# Fitting a nanobody to a META domain-containing protein

The site on this META domain-containing protein posed a problem of mixed chemistry. Its strands carried several glutamates among valine, isoleucine and leucine side chains, with prolines and aromatic rings in the adjoining loops. Covering nonpolar surface is generally favorable, but stripping water from a carboxylate is costly unless a polar partner replaces it.

Target sequence: MKPLALAALFALPPLATACADETLTGYASGLYQLEEIDGEGFEWGATLDLSEAGRIAGQAPCNSYSAAQDAPYPWFQPGPIAATRRACLHLNGEAAFFKALSEMTLAEASGPVLILSNEAGREMVFRRSNGE

Starting nanobody sequence: DVQLVESGGGLVQAGGSLRLSCAASGFTFSSTHMYWGRQAPGKGREWVSGIVAKSGITAYASSVKGRFTISRDNAKNTLYLQMNNLKPEDTALYYCARNFLSDGGLQTYWGQGTQVTVSS

The predicted pose of the binder on its target:
């Protein structure tokens, strides 16, 4: 009878996550205020918080929100947007904000200005808040 | 061929004014966000100002806000930078620029620059 074979267990190392400092936060850190969607001012107010790598968050017209964003700059690919469920009078404005945000595929950071865009010609223009 | 050609630089005393121009060709200027950058001697290139296409939203580095004004004339394919109350620390080679997407990601096209020298 042959001797008992030693079974070697190979644990695969976990896949390295993308380097978080290569995401949008590495190029455009801080809190941003929405100024326009498609060249028109956004009357409801909204923010984009880029203070944490791999994540976007902020305040929409009615609700706070967050999503994963792991694409390397200049690519923008937010995951599903998670938001609180407060009812308010601005839900149509909020729906427009989330729809535009989820459709963006490219980011351009230049000084205090951040421009999100896509191949359909949609744009969102943000300006960094001077408040820390 | 994309071309960005800056002009209007020169020697000026502190407190003076200059207006820079950037003649653009080889792309659709009216749909392109445009920027000014500068490079002081012995330093890296820094962003100075930007203007969003169509809407004309502008932004400025904190060191120049209130003194510099970016503008564009889409009919003339020309970008401008009005520089007022110039200081010796504004001495630099000034470039206009645009970004474009290539296979390697977002790239910046810079002009050759125009020299601004501010004497005290």
């Amino acid at each position: 009878m042959k001797p008992l074979a030693l079974a070697a267990l190979f644990a695969l190392p976990p896949l390295a996550t993308a380097c978080a400092d290569e995401t949008l936060t590495g190029y455009a850190s801080g809190l941003y205020q929405l100024e326009e969607i498609d060249g028109e001012g956004f009357e409801w107010g909204a923010t984009l918080d880029l203070s944490e790598a791999g994540r976007i968050a902020g305040q929409a017209p009615c609700n706070s929100y967050s999503a994963a964003q792991d694409a390397p700059y200049p690519w923008f690919q937010p995951g599903p947007i998670a938001a609180t469920r407060r009812a308010c009078l601005h839900l149509n404005g909020e729906a427009a904000f989330f729809k535009a945000l989820s459709e963006m595929t490219l980011a351009e950071a230049s000084g205090p200005v951040l421009i999100l865009s896509n191949e359909a010609g949609r744009e969102m223009v943000f300006r960094r808040s001077n408040g820390e | 061929d994309v071309q960005l050609v800056e002009s209007g630089g020169g020697l000026v005393q502190a407190g003076g004014s200059l207006r820079l121009s950037c003649a653009a060709s080889g792309f659709t200027f009216s749909s392109t966000h445009m920027y000014w950058g500068r490079q002081a001697p012995g330093k890296g290139r820094e962003w100075v100002s930007g203007i969003v296409a169509k809407s004309g939203i502008t932004a400025y580095a904190s060191s120049v806000k209130g003194r510099f004004t970016i503008s564009r004339d889409n009919a003339k394919n020309t970008l401008y930078l009005q520089m007022n109350n110039l200081k010796p620390e504004d001495t630099a080679l000034y470039y206009c620029a645009r970004n474009f997407l290539s296979d390697g990601g977002l790239q910046t096209y810079w002009g050759q620059g125009t020299q601004v020298t501010v004497s005290s």

All structures and effects on binding were computed rather than measured. Residues were numbered sequentially along each chain, without an antibody numbering scheme. Each candidate was made from and compared with the working design, the best one up to that point.

## 1. S to N at position 55

Our model estimated that S to N at position 55 diminished binding. Binder S55, in CDR2, had hydrogen-bonded to target E36, whereas the candidate could not be placed confidently on the target. Asparagine can also donate hydrogen bonds, but its larger amide may not have fitted where the short hydroxyl did. The starting sequence remained the working design.

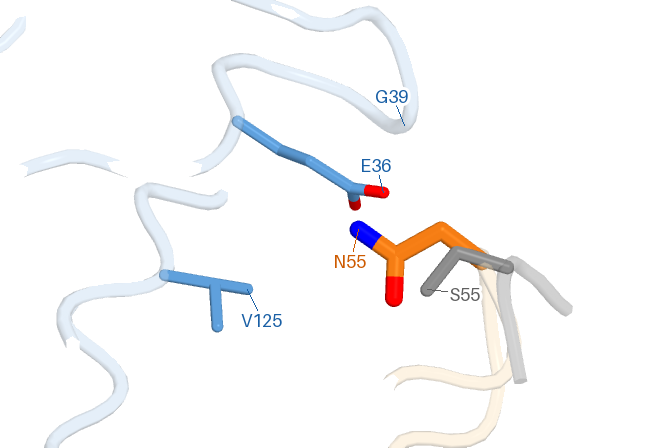
S to N at position 55, laid onto the earlier pose, with the old side chain gray, the new one orange, and target E36, G39 and V125 blue. Throughout, dashed lines are the polar contacts of just the one model drawn; the text goes by what most predictions agree on, which may be fewer bonds.

## 2. L to F at position 106

With L to F at position 106 introduced into the binder, binding was predicted to weaken. This CDR3 leucine had rested against target P74 and E108, and no reliable pose emerged with phenylalanine. The mutation preserved nonpolar character, so the size or flat shape of the ring was a plausible cause.

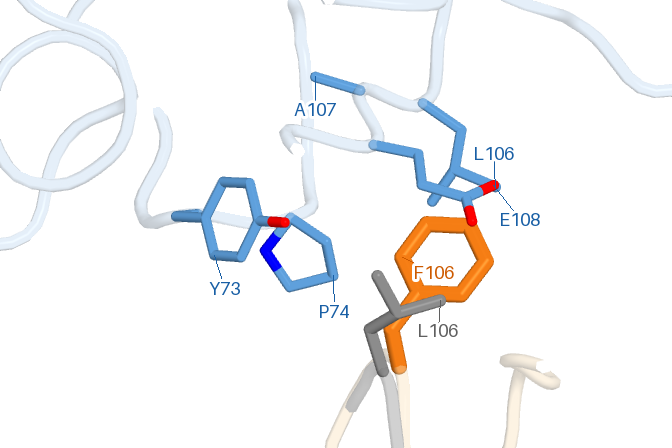
L to F at binder position 106, laid onto the earlier pose, beside target Y73, P74 and E108.

## 3. N to D at position 99

The computed verdict on N to D at position 99 was that binding worsened. In CDR3, N99 had both touched and hydrogen-bonded to target E108; the candidate's placement was uncertain. Aspartate has nearly the same shape, but it lacks the amide donor and probably set a repelling negative charge beside the glutamate.

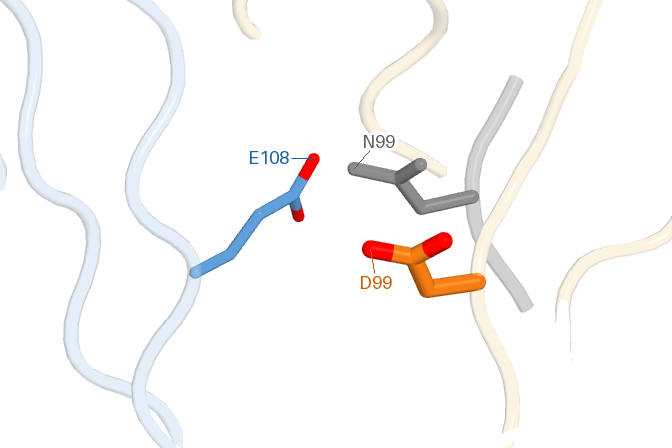
N to D at position 99, with target E108.

## 4. L to R at position 106

The modelled interaction suffered with L to R at binder position 106. No dependable pose replaced the one in which leucine met target P74 and E108. Although arginine could in principle pair with E108, this result and the phenylalanine one suggested that the spot suited a compact aliphatic side chain.

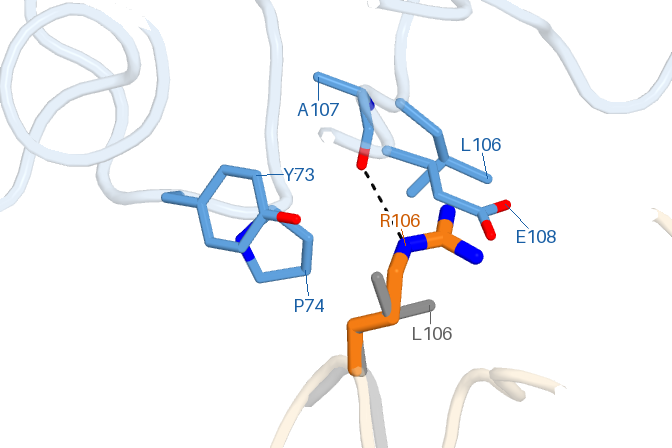
L to R at binder position 106, near target Y73, P74, A107 and E108.

## 5. A to E at position 59

The predicted effect of A to E at position 59 was weaker binding. The methyl group of A59, in CDR2, had lain against target P112, and the model could not settle on a pose for the candidate. A longer, charged side chain may have been hard to accommodate against the nonpolar proline ring.

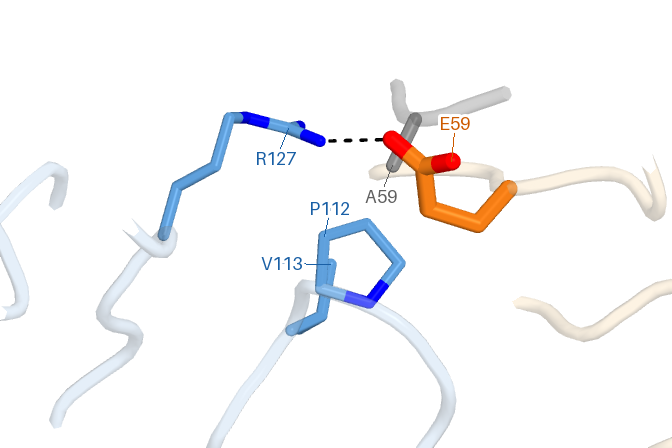
A to E at position 59, with target P112, V113 and R127.

## 6. Y to H at position 35

Our model estimated that Y to H at position 35 reduced binding. Y35, in CDR1, had hydrogen-bonded to target E108 and leaned on target S110. The smaller histidine may have filled that space less well, though the candidate's pose was too uncertain to show it. The working design was still the starting sequence.

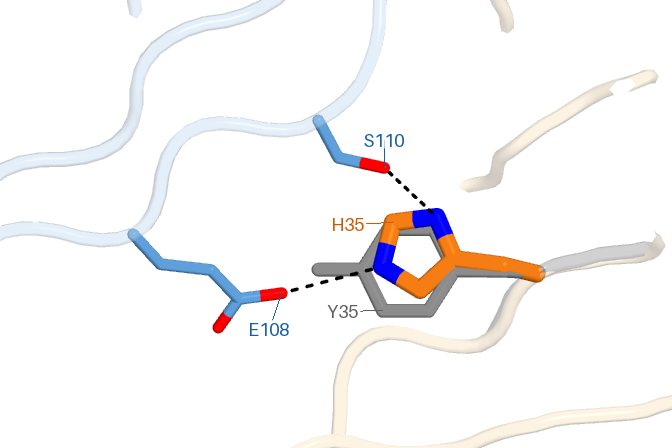
Y to H at position 35, beside target E108 and S110.

## 7. I to L at position 57

Once I to L at position 57 was introduced, predicted binding improved greatly. This CDR2 residue lay against target E35 and E36 both before and after, while binder A59 lost its contact with target P112. The contacts did not explain the gain. Leucine branches one carbon farther from the backbone, which perhaps eased its fit along the glutamates' methylene groups. This candidate became the working design.

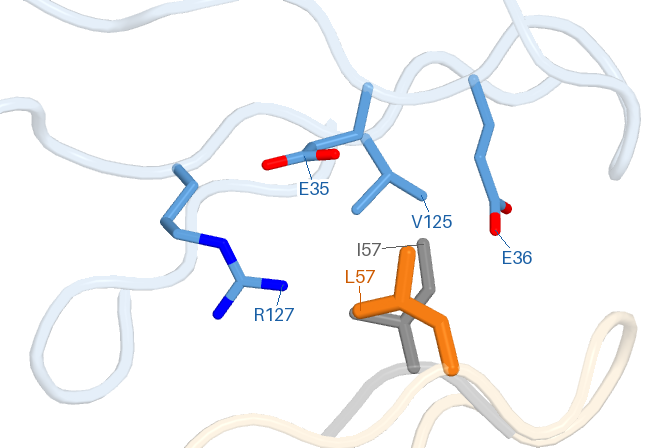
I to L at position 57, among target E35, E36, V125 and R127.

## 8. L to W at position 101

For L to W at position 101, the computed verdict was much worse binding. In the working design, L101 of CDR3 touched the target's L106, a pairing of aliphatic side chains. The candidate had no trustworthy pose, possibly because the bulky indole could not reproduce that fit. Leucine was retained.

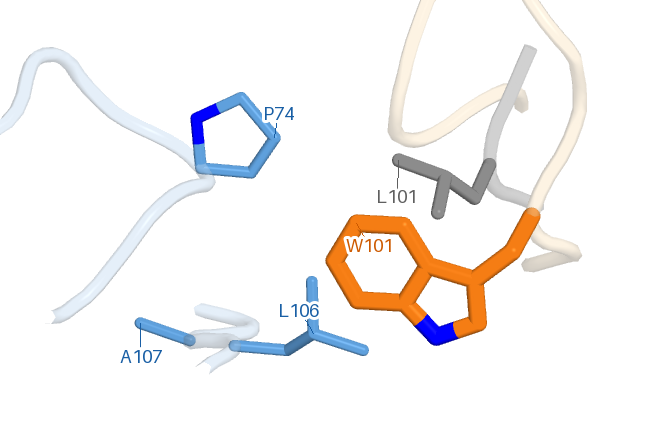
L to W at position 101, with target P74, L106 and A107.

## 9. H to F at position 33

The modelled interaction benefited greatly from H to F at position 33. H33, in CDR1, had touched target I115 and hydrogen-bonded to target E123. F33 gave up that bond but spread across target E108, S110, V113 and I115. Binder Y35 also lost its hydrogen bond to E108 and its contact with S110.

Broader packing by a nonpolar ring apparently outweighed these losses. The mutation was carried forward alongside L57.

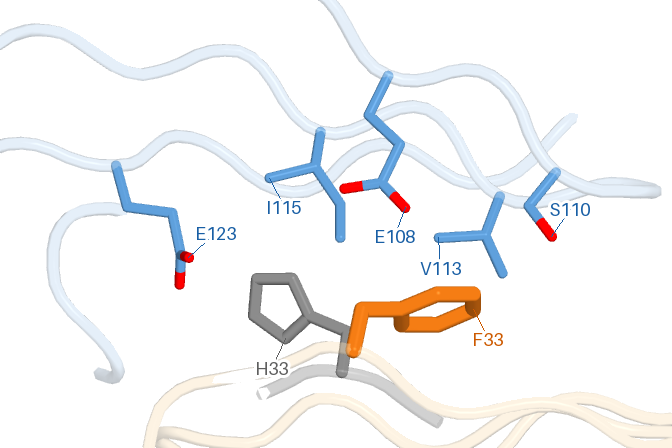
H to F at position 33, among target E108, S110, V113, I115 and E123.

## 10. L to M at position 101

The expected effect of L to M at position 101 was weaker binding. In the new working design, L101 rested on target W75 and L106. Methionine kept those partners and added target P74, so the contacts alone did not account for the decline. Its flexible, unbranched chain may have fitted less snugly or cost more to hold still.

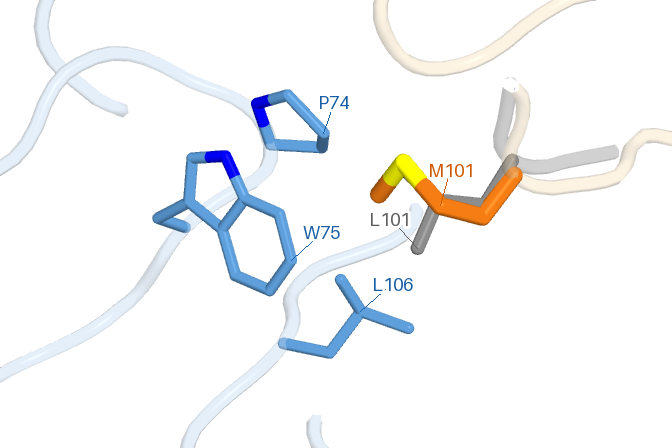
L to M at position 101, beside target P74, W75 and L106.

## 11. S to M at position 55

Our model estimated that S to M at position 55 sharply diminished binding. Serine's hydrogen bond to target E36 had persisted in the working design, but the candidate found no convincing placement. Methionine is longer and has no side-chain donor, consistent with a need for a small polar residue here.

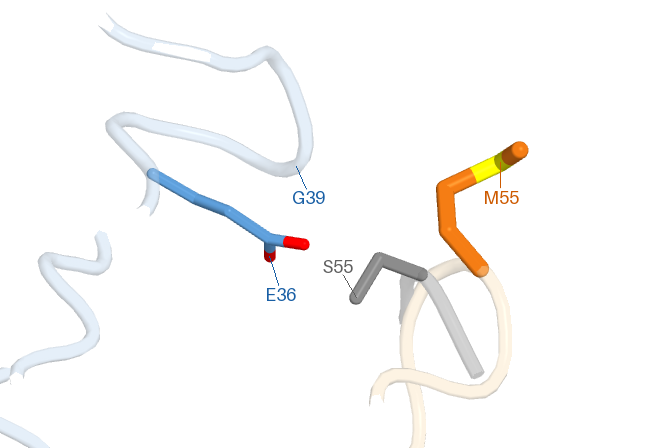
S to M at position 55, laid onto the earlier pose, with target E36 and G39.

## 12. T to K at position 58

With T to K at position 58 introduced, binding was predicted to stay about the same. Both versions of this CDR2 residue hydrogen-bonded to target R127 through the binder's backbone, which probably explained why the side chain mattered little. The working design kept threonine.

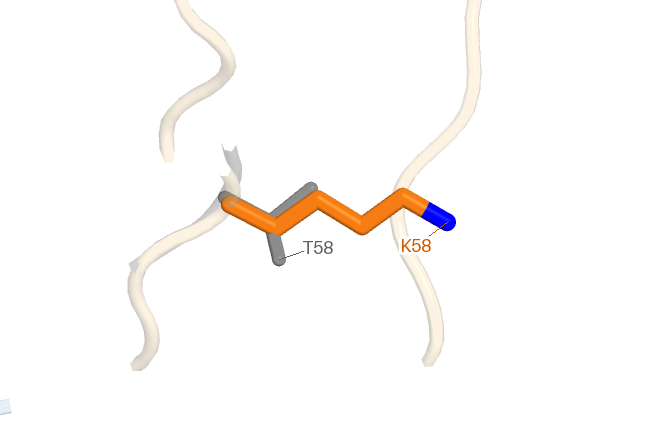
T to K at position 58, with no target residue near enough to be drawn.

## 13. L to W at position 101, alongside F33

The computed verdict on L to W at position 101, now in the design carrying F33, was that binding worsened. This time the tryptophan could be placed. It kept leucine's contact with target L106, reached target P74 and A107, and hydrogen-bonded to the A107 backbone, but lost target W75. As with methionine, new contacts seemed not to make up for leucine's fit.

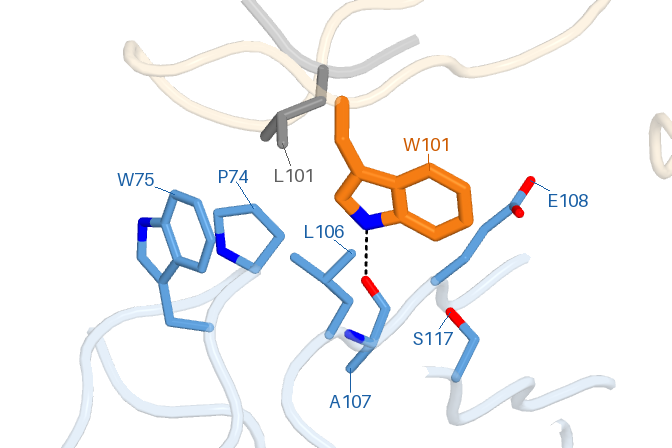
L to W at position 101, among target P74, W75, L106 and A107.

## 14. S to H at position 55

The modelled interaction suffered badly with S to H at position 55. The hydrogen bond to target E36 disappeared, histidine instead lay against target G39 and bonded to its backbone, and the binder's pose shifted. The ring was probably too large for serine's place, in line with the asparagine and methionine results.

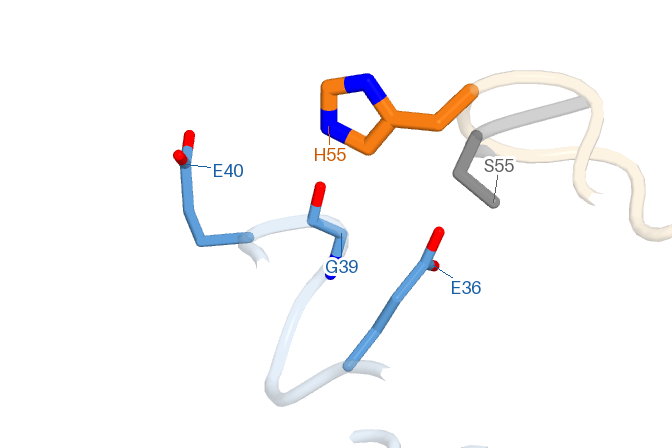
S to H at position 55, with the old binder laid onto the new pose, near target E36, G39 and E40.

## 15. K to N at position 54

The predicted effect of K to N at position 54 was much weaker binding. K54, in CDR2, had only grazed target D38, G39, G121 and E123, and asparagine just brushed E123. Such faint contacts did not explain so large a loss. Charges attract without close packing, however, so lysine may have helped by complementing the nearby carboxylates. Lysine was retained.

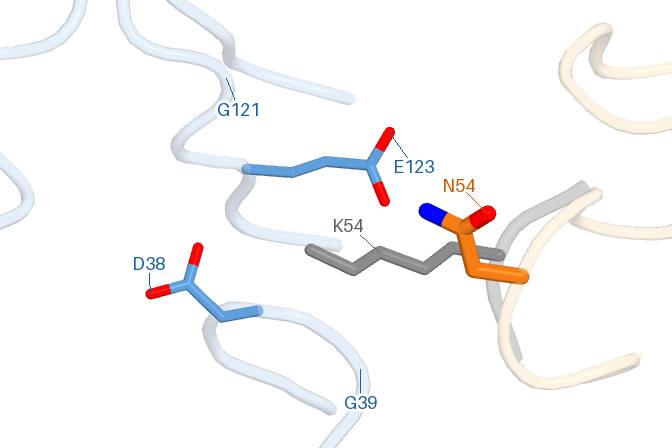
K to N at position 54, with target D38, G39, G121 and E123.

## The resulting design

The best design overall was candidate 9, which combined I to L at position 57 with H to F at position 33. It was predicted to bind far better than the starting nanobody, and its interface was modelled with confidence.

Final sequence: DVQLVESGGGLVQAGGSLRLSCAASGFTFSSTFMYWGRQAPGKGREWVSGIVAKSGLTAYASSVKGRFTISRDNAKNTLYLQMNNLKPEDTALYYCARNFLSDGGLQTYWGQGTQVTVSS

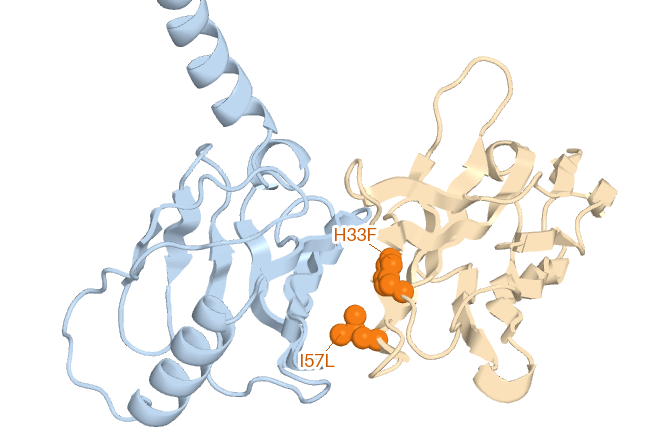
The whole final complex, with the target pale blue, the binder pale orange and the side chains that differ from the start as orange spheres.

## What this target wanted from a binder

The predictions favored nonpolar side chains of particular shapes: phenylalanine at binder position 33 over target V113 and I115, leucine at 57 along target E35 and E36, leucine at 101 on target W75 and L106, and leucine at 106 against target Y73, P74 and E108. Binder V52 on target V125, and framework W47 on target S110, G111 and P112, also formed part of the interface but were never varied.

Toward the acidic residues, the predictions favored a small hydroxyl at 55 for target E36, a neutral amide at 99 for target E108, and lysine at 54, probably for its charge. Position 58 engaged target R127 through its backbone and tolerated lysine.

They disfavored acidic residues at 59 and 99, histidine at 35, asparagine at 54, larger side chains at 55, and longer or bulkier replacements for the leucines at 101 and 106, even where a replacement touched more of the target.